# Mutating a minibinder against a putative ribonuclease H from Rosa

The target is a putative ribonuclease H from Rosa, and the sequence used may cover just one domain of the protein.

Target sequence: MVIKWHPPPEGKIKINFDGSVSSSKAACGFICRDTNGNLTTAVSKKIGTNTVPTAEVIALRDSLWMAAQKGYKNVQVEGDSKLVIDAVNGKISPPWRLAQIINDIRKIICNFDSISFSHIYREANFAADACANLGHNYAMEKVWEKHLHPNISRAMLFDRLGSGCTRGTSL

The site centres on a helix near the target's C-terminus and the loop leading into it. The binder has 68 residues and three helices.

Starting binder: SYDDLSEEQLEESKRFFARMGNLIADEYKRKGERIKAKVERILAWAEQYEDEYYKGMKRILRKALAEN

This is the structural model for those sequences.
Amino acid sequence: MVIKWHPPPEGKIKINFDGSVSSSKAACGFICRDTNGNLTTAVSKKIGTNTVPTAEVIALRDSLWMAAQKGYKNVQVEGDSKLVIDAVNGKISPPWRLAQIINDIRKIICNFDSISFSHIYREANFAADACANLGHNYAMEKVWEKHLHPNISRAMLFDRLGSGCTRGTSL
Amino acid sequence: SYDDLSEEQLEESKRFFARMGNLIADEYKRKGERIKAKVERILAWAEQYEDEYYKGMKRILRKALAEN
């Protein structure tokens, strides 16, 4: 089975999100790419003292708020937190610590003409992981559009090479 | 310049992308038309950015495509 990032269909934006925690200090990151795999925007920022699941759900909420402000109407959302994805899809009741943030997300969803939420493996989420980890480095929110940190660029190049992560391959 | 990068980190990044450019160019020489569109898409993506660490990779890929 090959695990790799896939661009969205034409007319849609794909959003990948992730959270990062180091010594209880949390950051979040997210990246938006079009059908050609080209970045439209990406964000890295600190979010204070938080647990991993909380950082992930804040990353999701803030990514959707940014997408709504940018006027994206048709989005596919991916993250490597099964808990967060299942909660937003209604497959589980949100844990109490996440419930208010999930409620905020559901209000934001109304801004989109189409939106979907999929759980993906971390190997397909390297670009969002890079954005989240970089959030620890900046006092203010960092928006990536014209210039990219090389760690984001490495992750994007990996996705464009399309090799993915294989199991049972002769490589 | 990049606020959170040392000179060493910037130089390491330049070397990384140049190595990737060489690997991609070498594969293109071997496979030719089978991967030409993929190489063109990687270059077109990289051309959107003026970051210093991309320069080597862009130059290598432009040369490889021009030679075929």

The target helix presents nonpolar Pro150, Met156, Leu157 and Leu161 beside polar Ser153, Arg154 and Arg160. The preceding loop, from Lys146 to His149, offers both side chains and backbone hydrogen-bonding groups.

All structures and binding outcomes here are computed predictions, not measurements. Mutations are always in the binder. Each variant is made from and compared with the reference, the best design so far, which is initially the starting binder.

## p.Lys38Arg/p.Asp51Phe

Lys38, in helix 2, rests against target Leu161 and hydrogen-bonds to its backbone. Asp51, in the loop after that helix, hydrogen-bonds to target His147 and the Leu148 backbone. Swapping in arginine and phenylalanine is predicted to leave a far weaker binder.

No reliable pose emerges. Phenylalanine cannot make aspartate's side-chain hydrogen bonds, a plausible cost, although either mutation could be responsible.

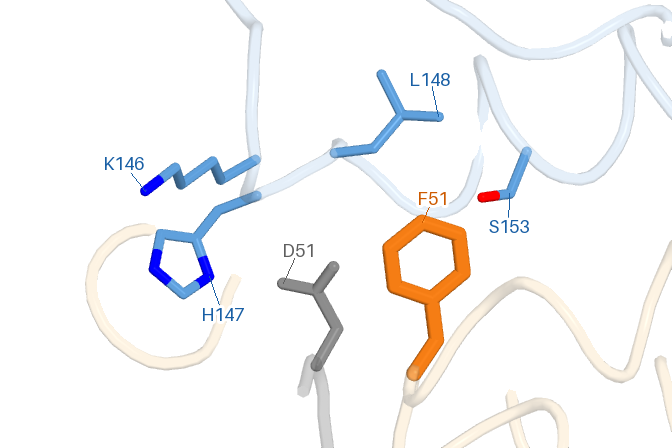
Close-up of p.Asp51Phe, with the old side chain gray, the new one orange, and target Lys146, His147, Leu148 and Ser153 blue. Dashes in these pictures mark polar contacts in a single prediction; the discussion ignores those that don't recur across predictions.

## p.Tyr53Phe

Tyr53, in helix 3, lies against target Pro150 and Ser153 and hydrogen-bonds to Ser153 and the Leu148 backbone. With phenylalanine, predicted binding comes out far weaker than for the reference.

The ring keeps its packing, but the hydrogen bonds disappear. Since only a hydroxyl is removed, that group probably anchors the binder where the target's loop meets its helix.

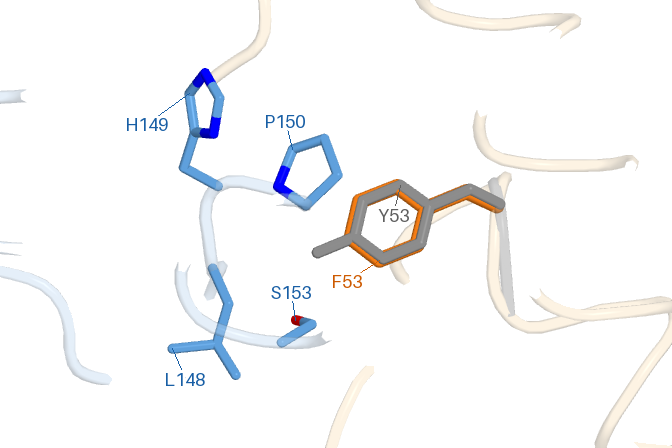
p.Tyr53Phe beside target Leu148, His149, Pro150 and Ser153.

## p.Tyr49Leu

Tyr49, in the loop after helix 2, contacts target Lys146 and Leu148. The leucine variant is predicted to be roughly affinity-preserving, and the reference stays.

Leu49 retains only the Leu148 contact. Elsewhere, binder Trp45 gains packing with target Ser153 and binder Gln48 with target Asn38, while binder Glu50 bonds backbone to backbone with target Lys146. These adjustments may offset the missing ring.

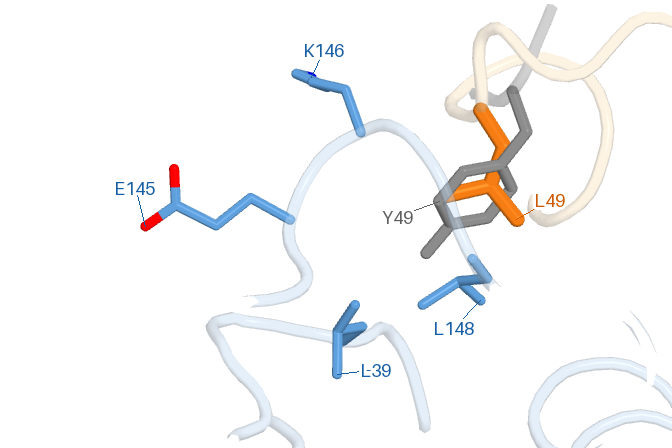
p.Tyr49Leu among target Leu39, Glu145, Lys146 and Leu148.

## p.Trp45Met/p.Asp51Gly

Trp45, in helix 2, covers target Met156, Leu157 and Arg160, while Asp51 bonds to target His147 and Leu148. With methionine and glycine, the modelled association seems to deteriorate sharply.

Met45 misses Arg160, and Gly51 makes no lasting contact. Binder Ile24 and Lys38 lose target Leu161, and binder Arg41 approaches the like-charged target Arg160. New contacts with target Phe158 and Asn38 apparently cannot compensate. Lost surface and lost hydrogen bonds may both contribute.

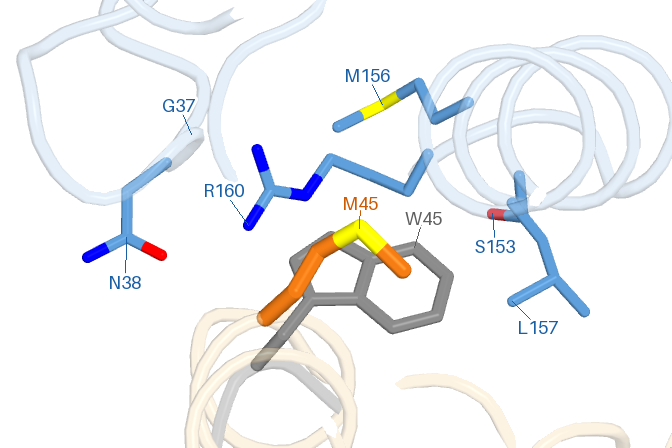
p.Trp45Met near target Asn38, Ser153, Met156, Leu157 and Arg160.

## p.Ser13Asp/p.Phe17Gln

In helix 1, Ser13 touches target Pro150, and Phe17 sits against target Ser153, Arg154 and Leu157. The change is to aspartate and glutamine, and the predicted effect is a far looser hold.

The binder cannot be placed with confidence. A charge beside proline and an amide replacing a nonpolar ring could each be costly to bury.

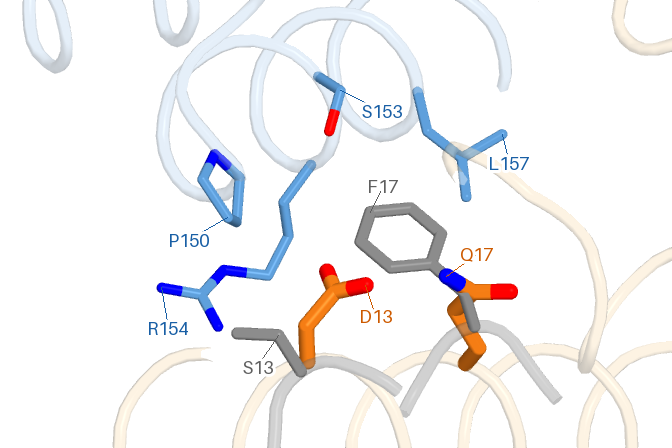
p.Ser13Asp/p.Phe17Gln facing target Pro150, Ser153, Arg154 and Leu157.

## p.Phe17Asp/p.Met20Leu

Phe17 and Met20, a turn apart in helix 1, both contact target Leu157. The short version for aspartate and leucine here: much worse predicted binding.

The pose is unresolved. Leucine keeps position 20 nonpolar, so a carboxylate facing Leu157 is the likelier problem, though it is not tested alone.

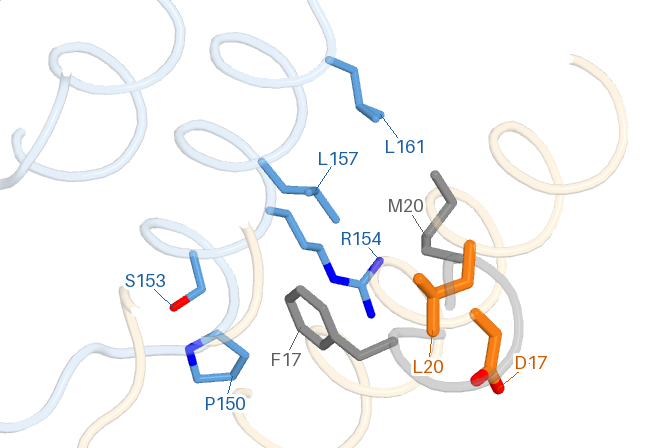
p.Phe17Asp/p.Met20Leu laid onto the reference pose, near target Pro150, Arg154, Leu157 and Leu161.

## p.Leu5Asn/p.Tyr49Asn

Leu5, in the N-terminal loop, leans on target His149 and Pro150, and Tyr49 on target Lys146 and Leu148. Swapping in asparagine at both is expected to leave a much weaker binder.

No dependable arrangement is found. Small polar amides may cover this stretch of the target poorly.

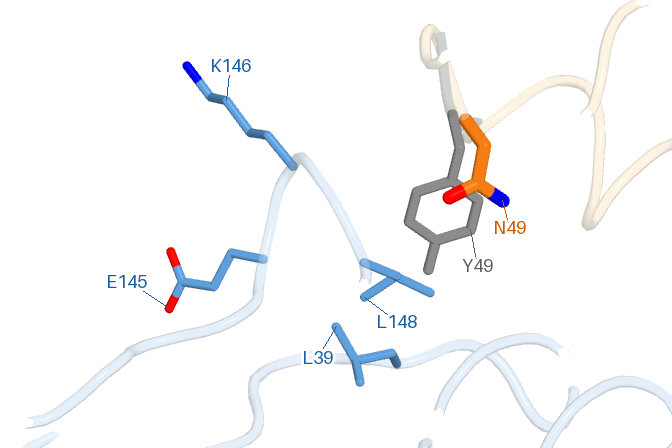
p.Tyr49Asn laid onto the reference pose, with target Leu39, Glu145, Lys146 and Leu148.

## p.Phe17Asn/p.Lys38Arg

Phe17 meets the middle of the target helix, and Lys38 meets target Leu161 at its end. With asparagine and arginine, computed binding comes out far weaker than for the reference.

The placement is too uncertain to show contacts. Losing the ring is a plausible cause, but Arg38 also appears in an earlier large loss and cannot be cleared.

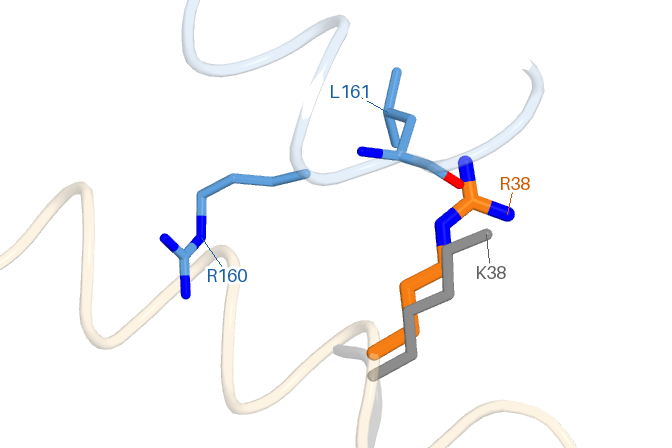
p.Lys38Arg laid onto the reference pose, beside target Arg160 and Leu161.

## p.Trp45Met/p.Tyr49Glu

Trp45 spans target Met156, Leu157 and Arg160, and Tyr49 touches target Lys146 and Leu148. The variant with methionine and glutamate is predicted to be strongly affinity-lowering.

It has no trustworthy pose. Replacing both aromatic rings with flexible chains, one of them charged, probably removes too much packing surface.

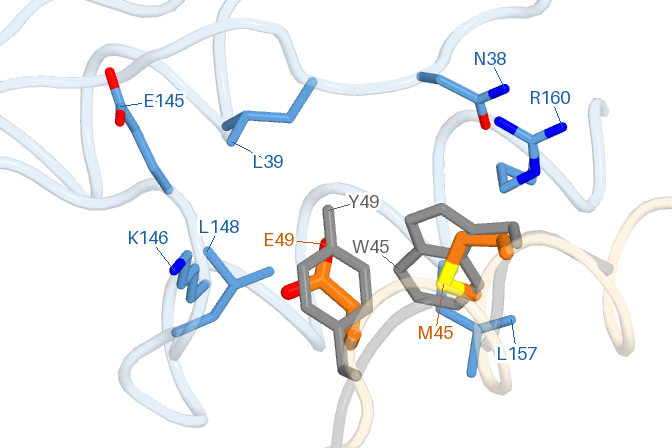
p.Trp45Met/p.Tyr49Glu laid onto the reference pose, near target Lys146, Leu148, Leu157 and Arg160.

## p.Asp3Leu/p.Tyr49Leu

Asp3, in the N-terminal loop, has no persistent target contact, while Tyr49 meets target Lys146 and Leu148. With leucine at both, the modelled association seems to improve, and this variant becomes the reference.

Leu3 nestles against target Trp144, His147 and Leu148, and its backbone bonds to target Tyr138. Neighbouring binder Tyr2 gains hydrogen bonds to target Lys142 and Val143. Leu49 touches target Lys146, and binder Gln48 loses its bond to target Asn38. Since p.Tyr49Leu alone is about neutral, the gain likely comes from Leu3 securing the N-terminus on a largely nonpolar patch.

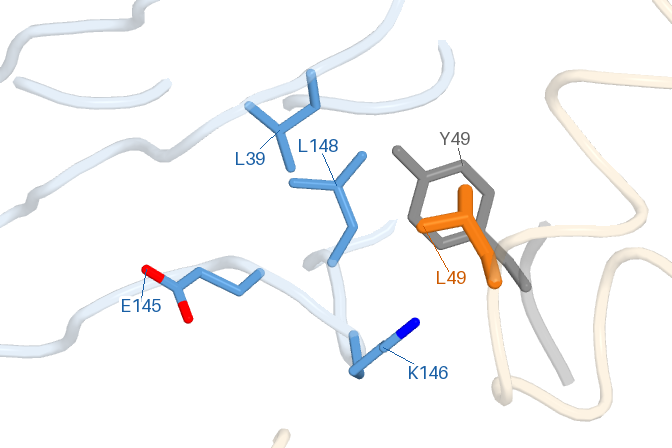
p.Tyr49Leu with target Leu39, Glu145, Lys146 and Leu148.

## p.Phe17His/p.Gln48Ser

Phe17 lies on the target helix, whereas Gln48, in helix 2, only grazes target Asn38 and Lys146. Changing them to histidine and serine makes the predicted hold far looser.

No clear binding geometry emerges. Every replacement tried at position 17 is more polar and accompanies a large loss. This suggests a need for a hydrophobic side chain, although each comes with a second mutation.

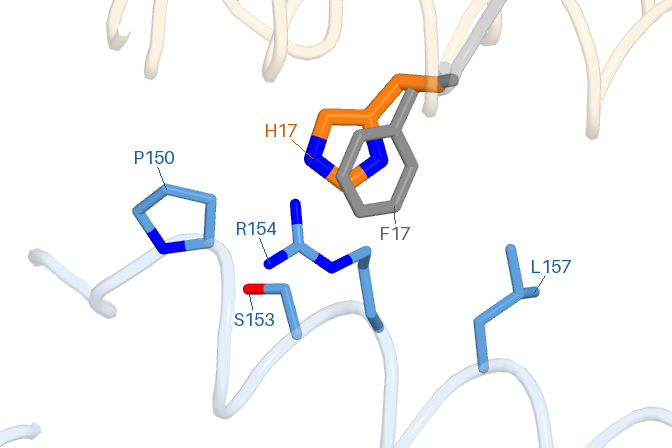
p.Phe17His laid onto the reference pose, facing target Pro150, Ser153, Arg154 and Leu157.

## p.Gln48Asp/p.Glu50Leu

Gln48 brushes target Asn38 and Lys146. Glu50, in the adjoining loop, lies along Lys146 and shares a backbone hydrogen bond with it. In short, aspartate and leucine likely bind much worse, by prediction.

Without a credible pose, contacts cannot explain the loss.

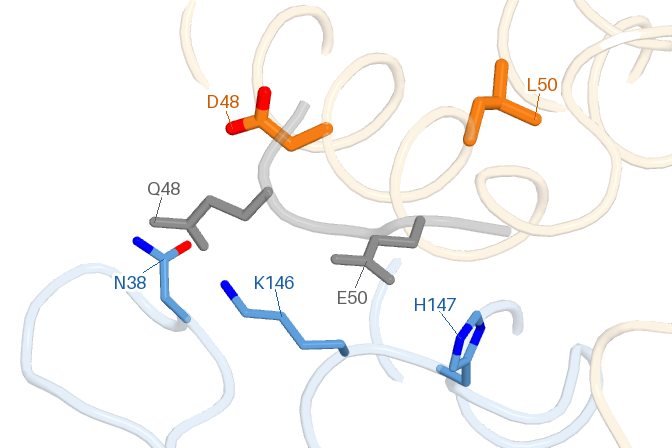
p.Gln48Asp/p.Glu50Leu laid onto the reference pose, near target Asn38, Lys146 and His147.

## p.Ile42Phe/p.Tyr53Leu

Ile42, in helix 2, contacts target Leu157 and Arg160, and Tyr53 bonds to target Leu148 and Ser153. Swapping in phenylalanine and leucine leaves a far weaker binder in the prediction.

The binder relocates, with Phe42 against target Trp65, Ala68 and Gln69, and Leu53 just reaching target Gln100. The missing tyrosine hydroxyl, crowding at position 42, or both may disfavor the original site.

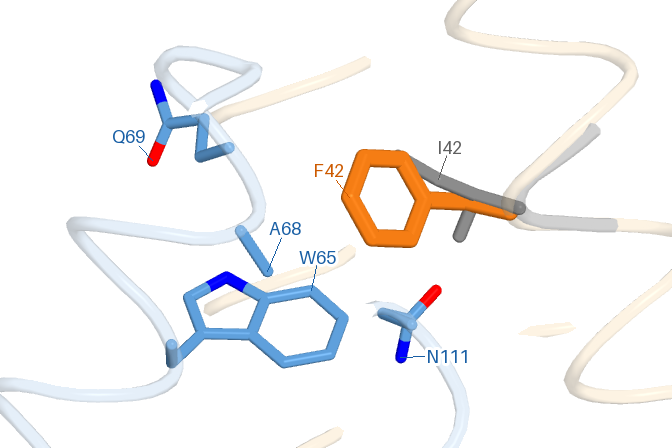
p.Ile42Phe near target Trp65, Ala68, Gln69 and Asn111, with the reference binder laid onto the new pose.

## p.Leu5Thr/p.Glu50Asp

Leu5 rests on target His149 and Pro150, and Glu50 on target Lys146. With threonine and aspartate, predicted binding comes out weaker than for the reference.

The pose changes: Thr5 skims target Trp96, and Asp50 has no stable partner. The shorter side chains may fail to reach their former contacts, even though position 50 keeps its charge.

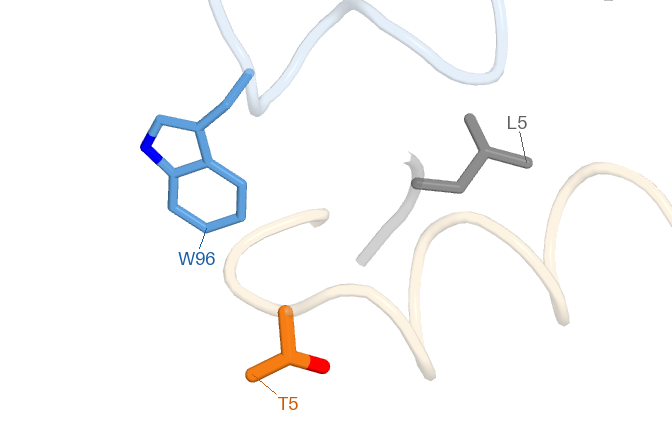
p.Leu5Thr beside target Trp96, with the reference binder laid onto the new pose.

## p.Arg41Ser

Arg41, in helix 2, hydrogen-bonds through its backbone to target Arg160. The serine variant is predicted to be affinity-enhancing and becomes the reference.

Ser41 keeps the backbone bond and adds a side-chain hydrogen bond to Arg160. A small neutral acceptor probably suits this spot because it partners the target's arginine while removing a nearby positive charge.

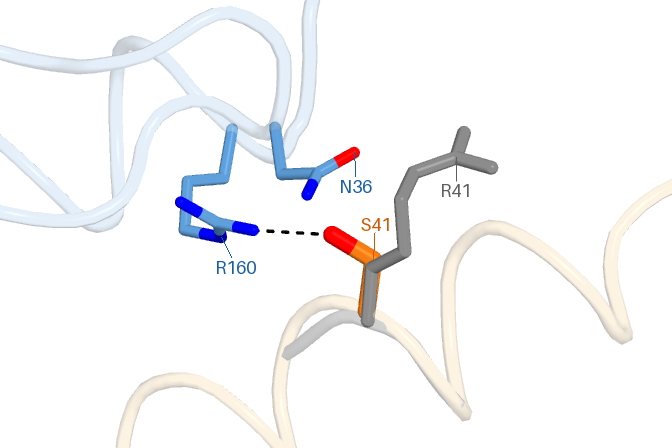
p.Arg41Ser beside target Asn36 and Arg160.

## p.Glu50Gly

Glu50 engages target Lys146 through packing and a backbone hydrogen bond. With glycine, the computed association seems to deteriorate.

The backbone bond survives, but the packing goes. Glutamate's length and charge may both suit the lysine, consistent with the losses in variants carrying Leu50 or Asp50. Glycine may also loosen the loop.

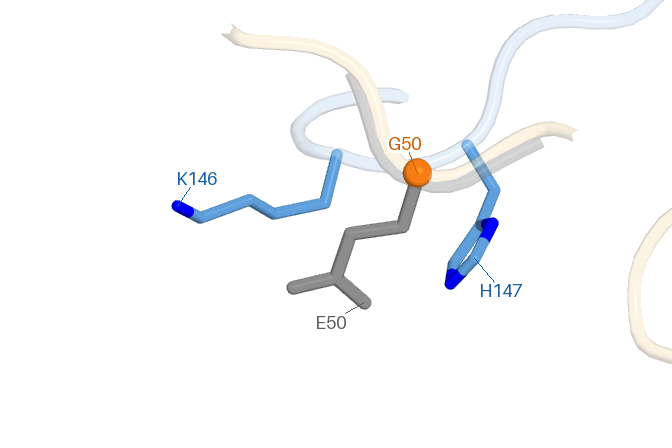
p.Glu50Gly next to target Lys146 and His147.

## p.Leu49Phe/p.Tyr53His

Leu49 makes only glancing contact with target Glu145, Lys146 and Leu148, while Tyr53 bonds to target Leu148 and Ser153. The change is to phenylalanine and histidine, and the predicted hold is looser.

Phe49 settles against target Leu39 and Leu148. His53 keeps only target Pro150, and binder Ile42 loses target Leu157. Histidine is probably too short to reproduce tyrosine's hydrogen bonds, echoing p.Tyr53Phe.

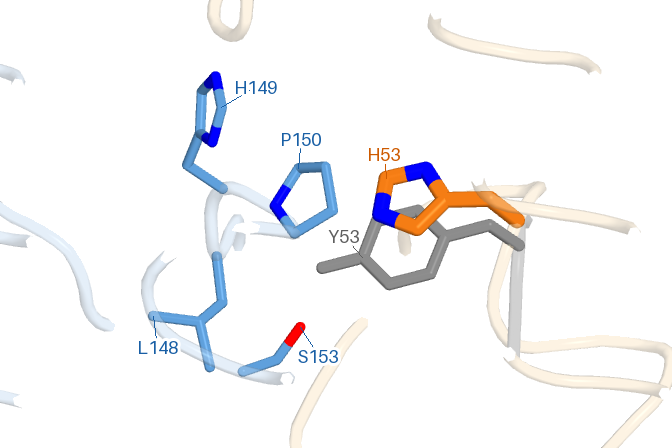
p.Tyr53His with target Leu148, His149, Pro150 and Ser153.

## p.Tyr2Glu/p.Trp45Phe

Near the N-terminus, Tyr2 lies against target Lys142 and Trp144 and hydrogen-bonds to Lys142 and the Val143 backbone. Trp45 covers target Ser153, Met156, Leu157 and Arg160. The short version for glutamate and phenylalanine: worse binding is expected.

Glu2 keeps only its backbone bond to Lys142. Phe45 retains Met156 but shifts toward target Asn38, Leu39 and Leu148. Binder Leu49 gains packing with target Leu148, while binder Lys38 loses it with target Leu161. Thinner coverage of either the target strand or the helix could explain the result.

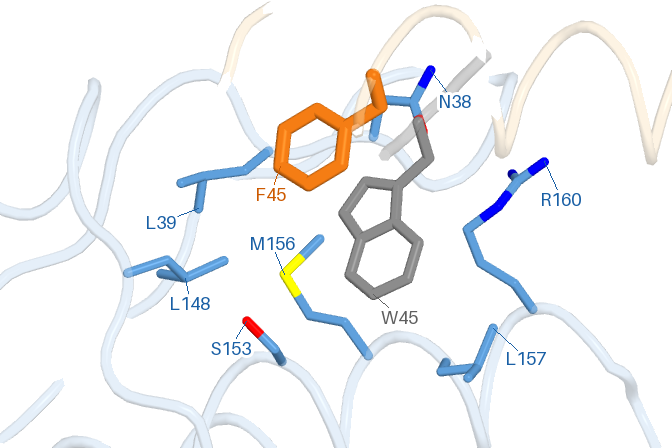
p.Trp45Phe among target Asn38, Leu39, Leu148, Met156, Leu157 and Arg160.

## p.Gln9Glu/p.Leu49Phe

Gln9, in helix 1, has no consistent target contact, and Leu49 lightly touches target Glu145, Lys146 and Leu148. Swapping in glutamate and phenylalanine is predicted to leave a stronger binder, which becomes the reference.

Glu9 also lacks a steady partner, while Phe49 fits against target Leu39 and Leu148. Binder Leu3 loses its contact with Leu148. The ring plausibly fills this nonpolar patch better than leucine, now with Tyr53 intact, but a contribution from Glu9 cannot be excluded.

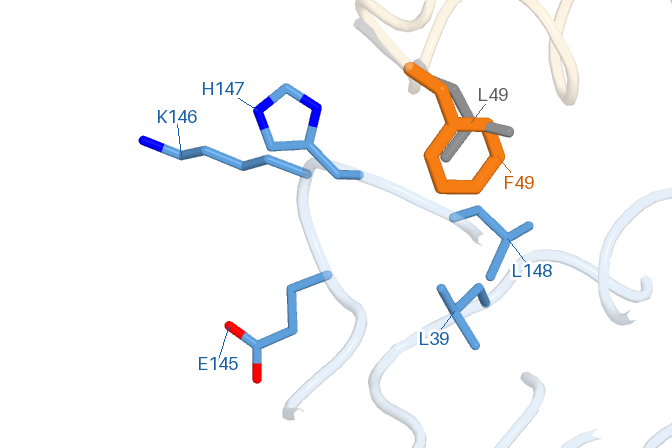
p.Leu49Phe among target Leu39, Glu145, Lys146, His147 and Leu148.

## The final design and what the target favors

The best design carries p.Asp3Leu/p.Gln9Glu/p.Arg41Ser/p.Tyr49Phe. It is predicted to bind far better than the start, with a confidently modelled interface.

Final binder: SYLDLSEEELEESKRFFARMGNLIADEYKRKGERIKAKVESILAWAEQFEDEYYKGMKRILRKALAEN

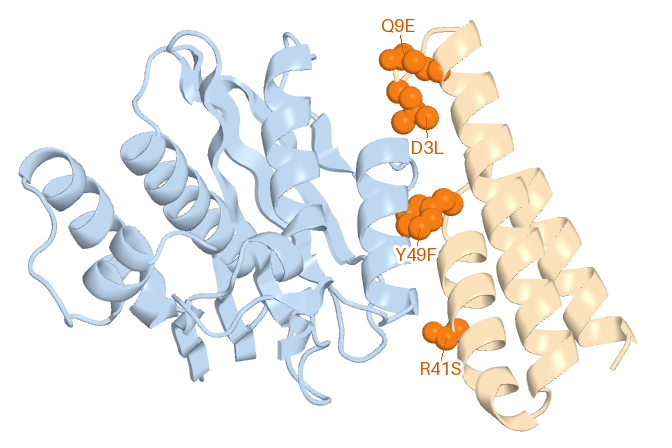
The final complex, with the target pale blue, the binder pale orange, and side chains that differ from the start as orange spheres.

The predictions favor broad nonpolar cover on the target helix, supplied by binder Phe17 and Trp45 alongside Phe16, Met20 and Ile24. They also favor precise hydrogen bonding where that helix meets its loop. The clearest case is the hydroxyl of binder Tyr53, while paired mutations suggest a similar role for Asp51.

Around this core, the favored binder has leucines at positions 3 and 5, tyrosine at 2 along the target strand, and a small neutral acceptor at 41 facing target Arg160. Position 49 accepts tyrosine or leucine and may do best with phenylalanine, while position 50 favors glutamate beside target Lys146.

The predictions argue against removing the Tyr53 hydroxyl, trimming Glu50, or placing positive charge at 41. Less directly, because the mutations come in pairs, they also argue against polar residues at 5 or 17, smaller side chains at 45, and giving up the hydrogen bonds of Asp51.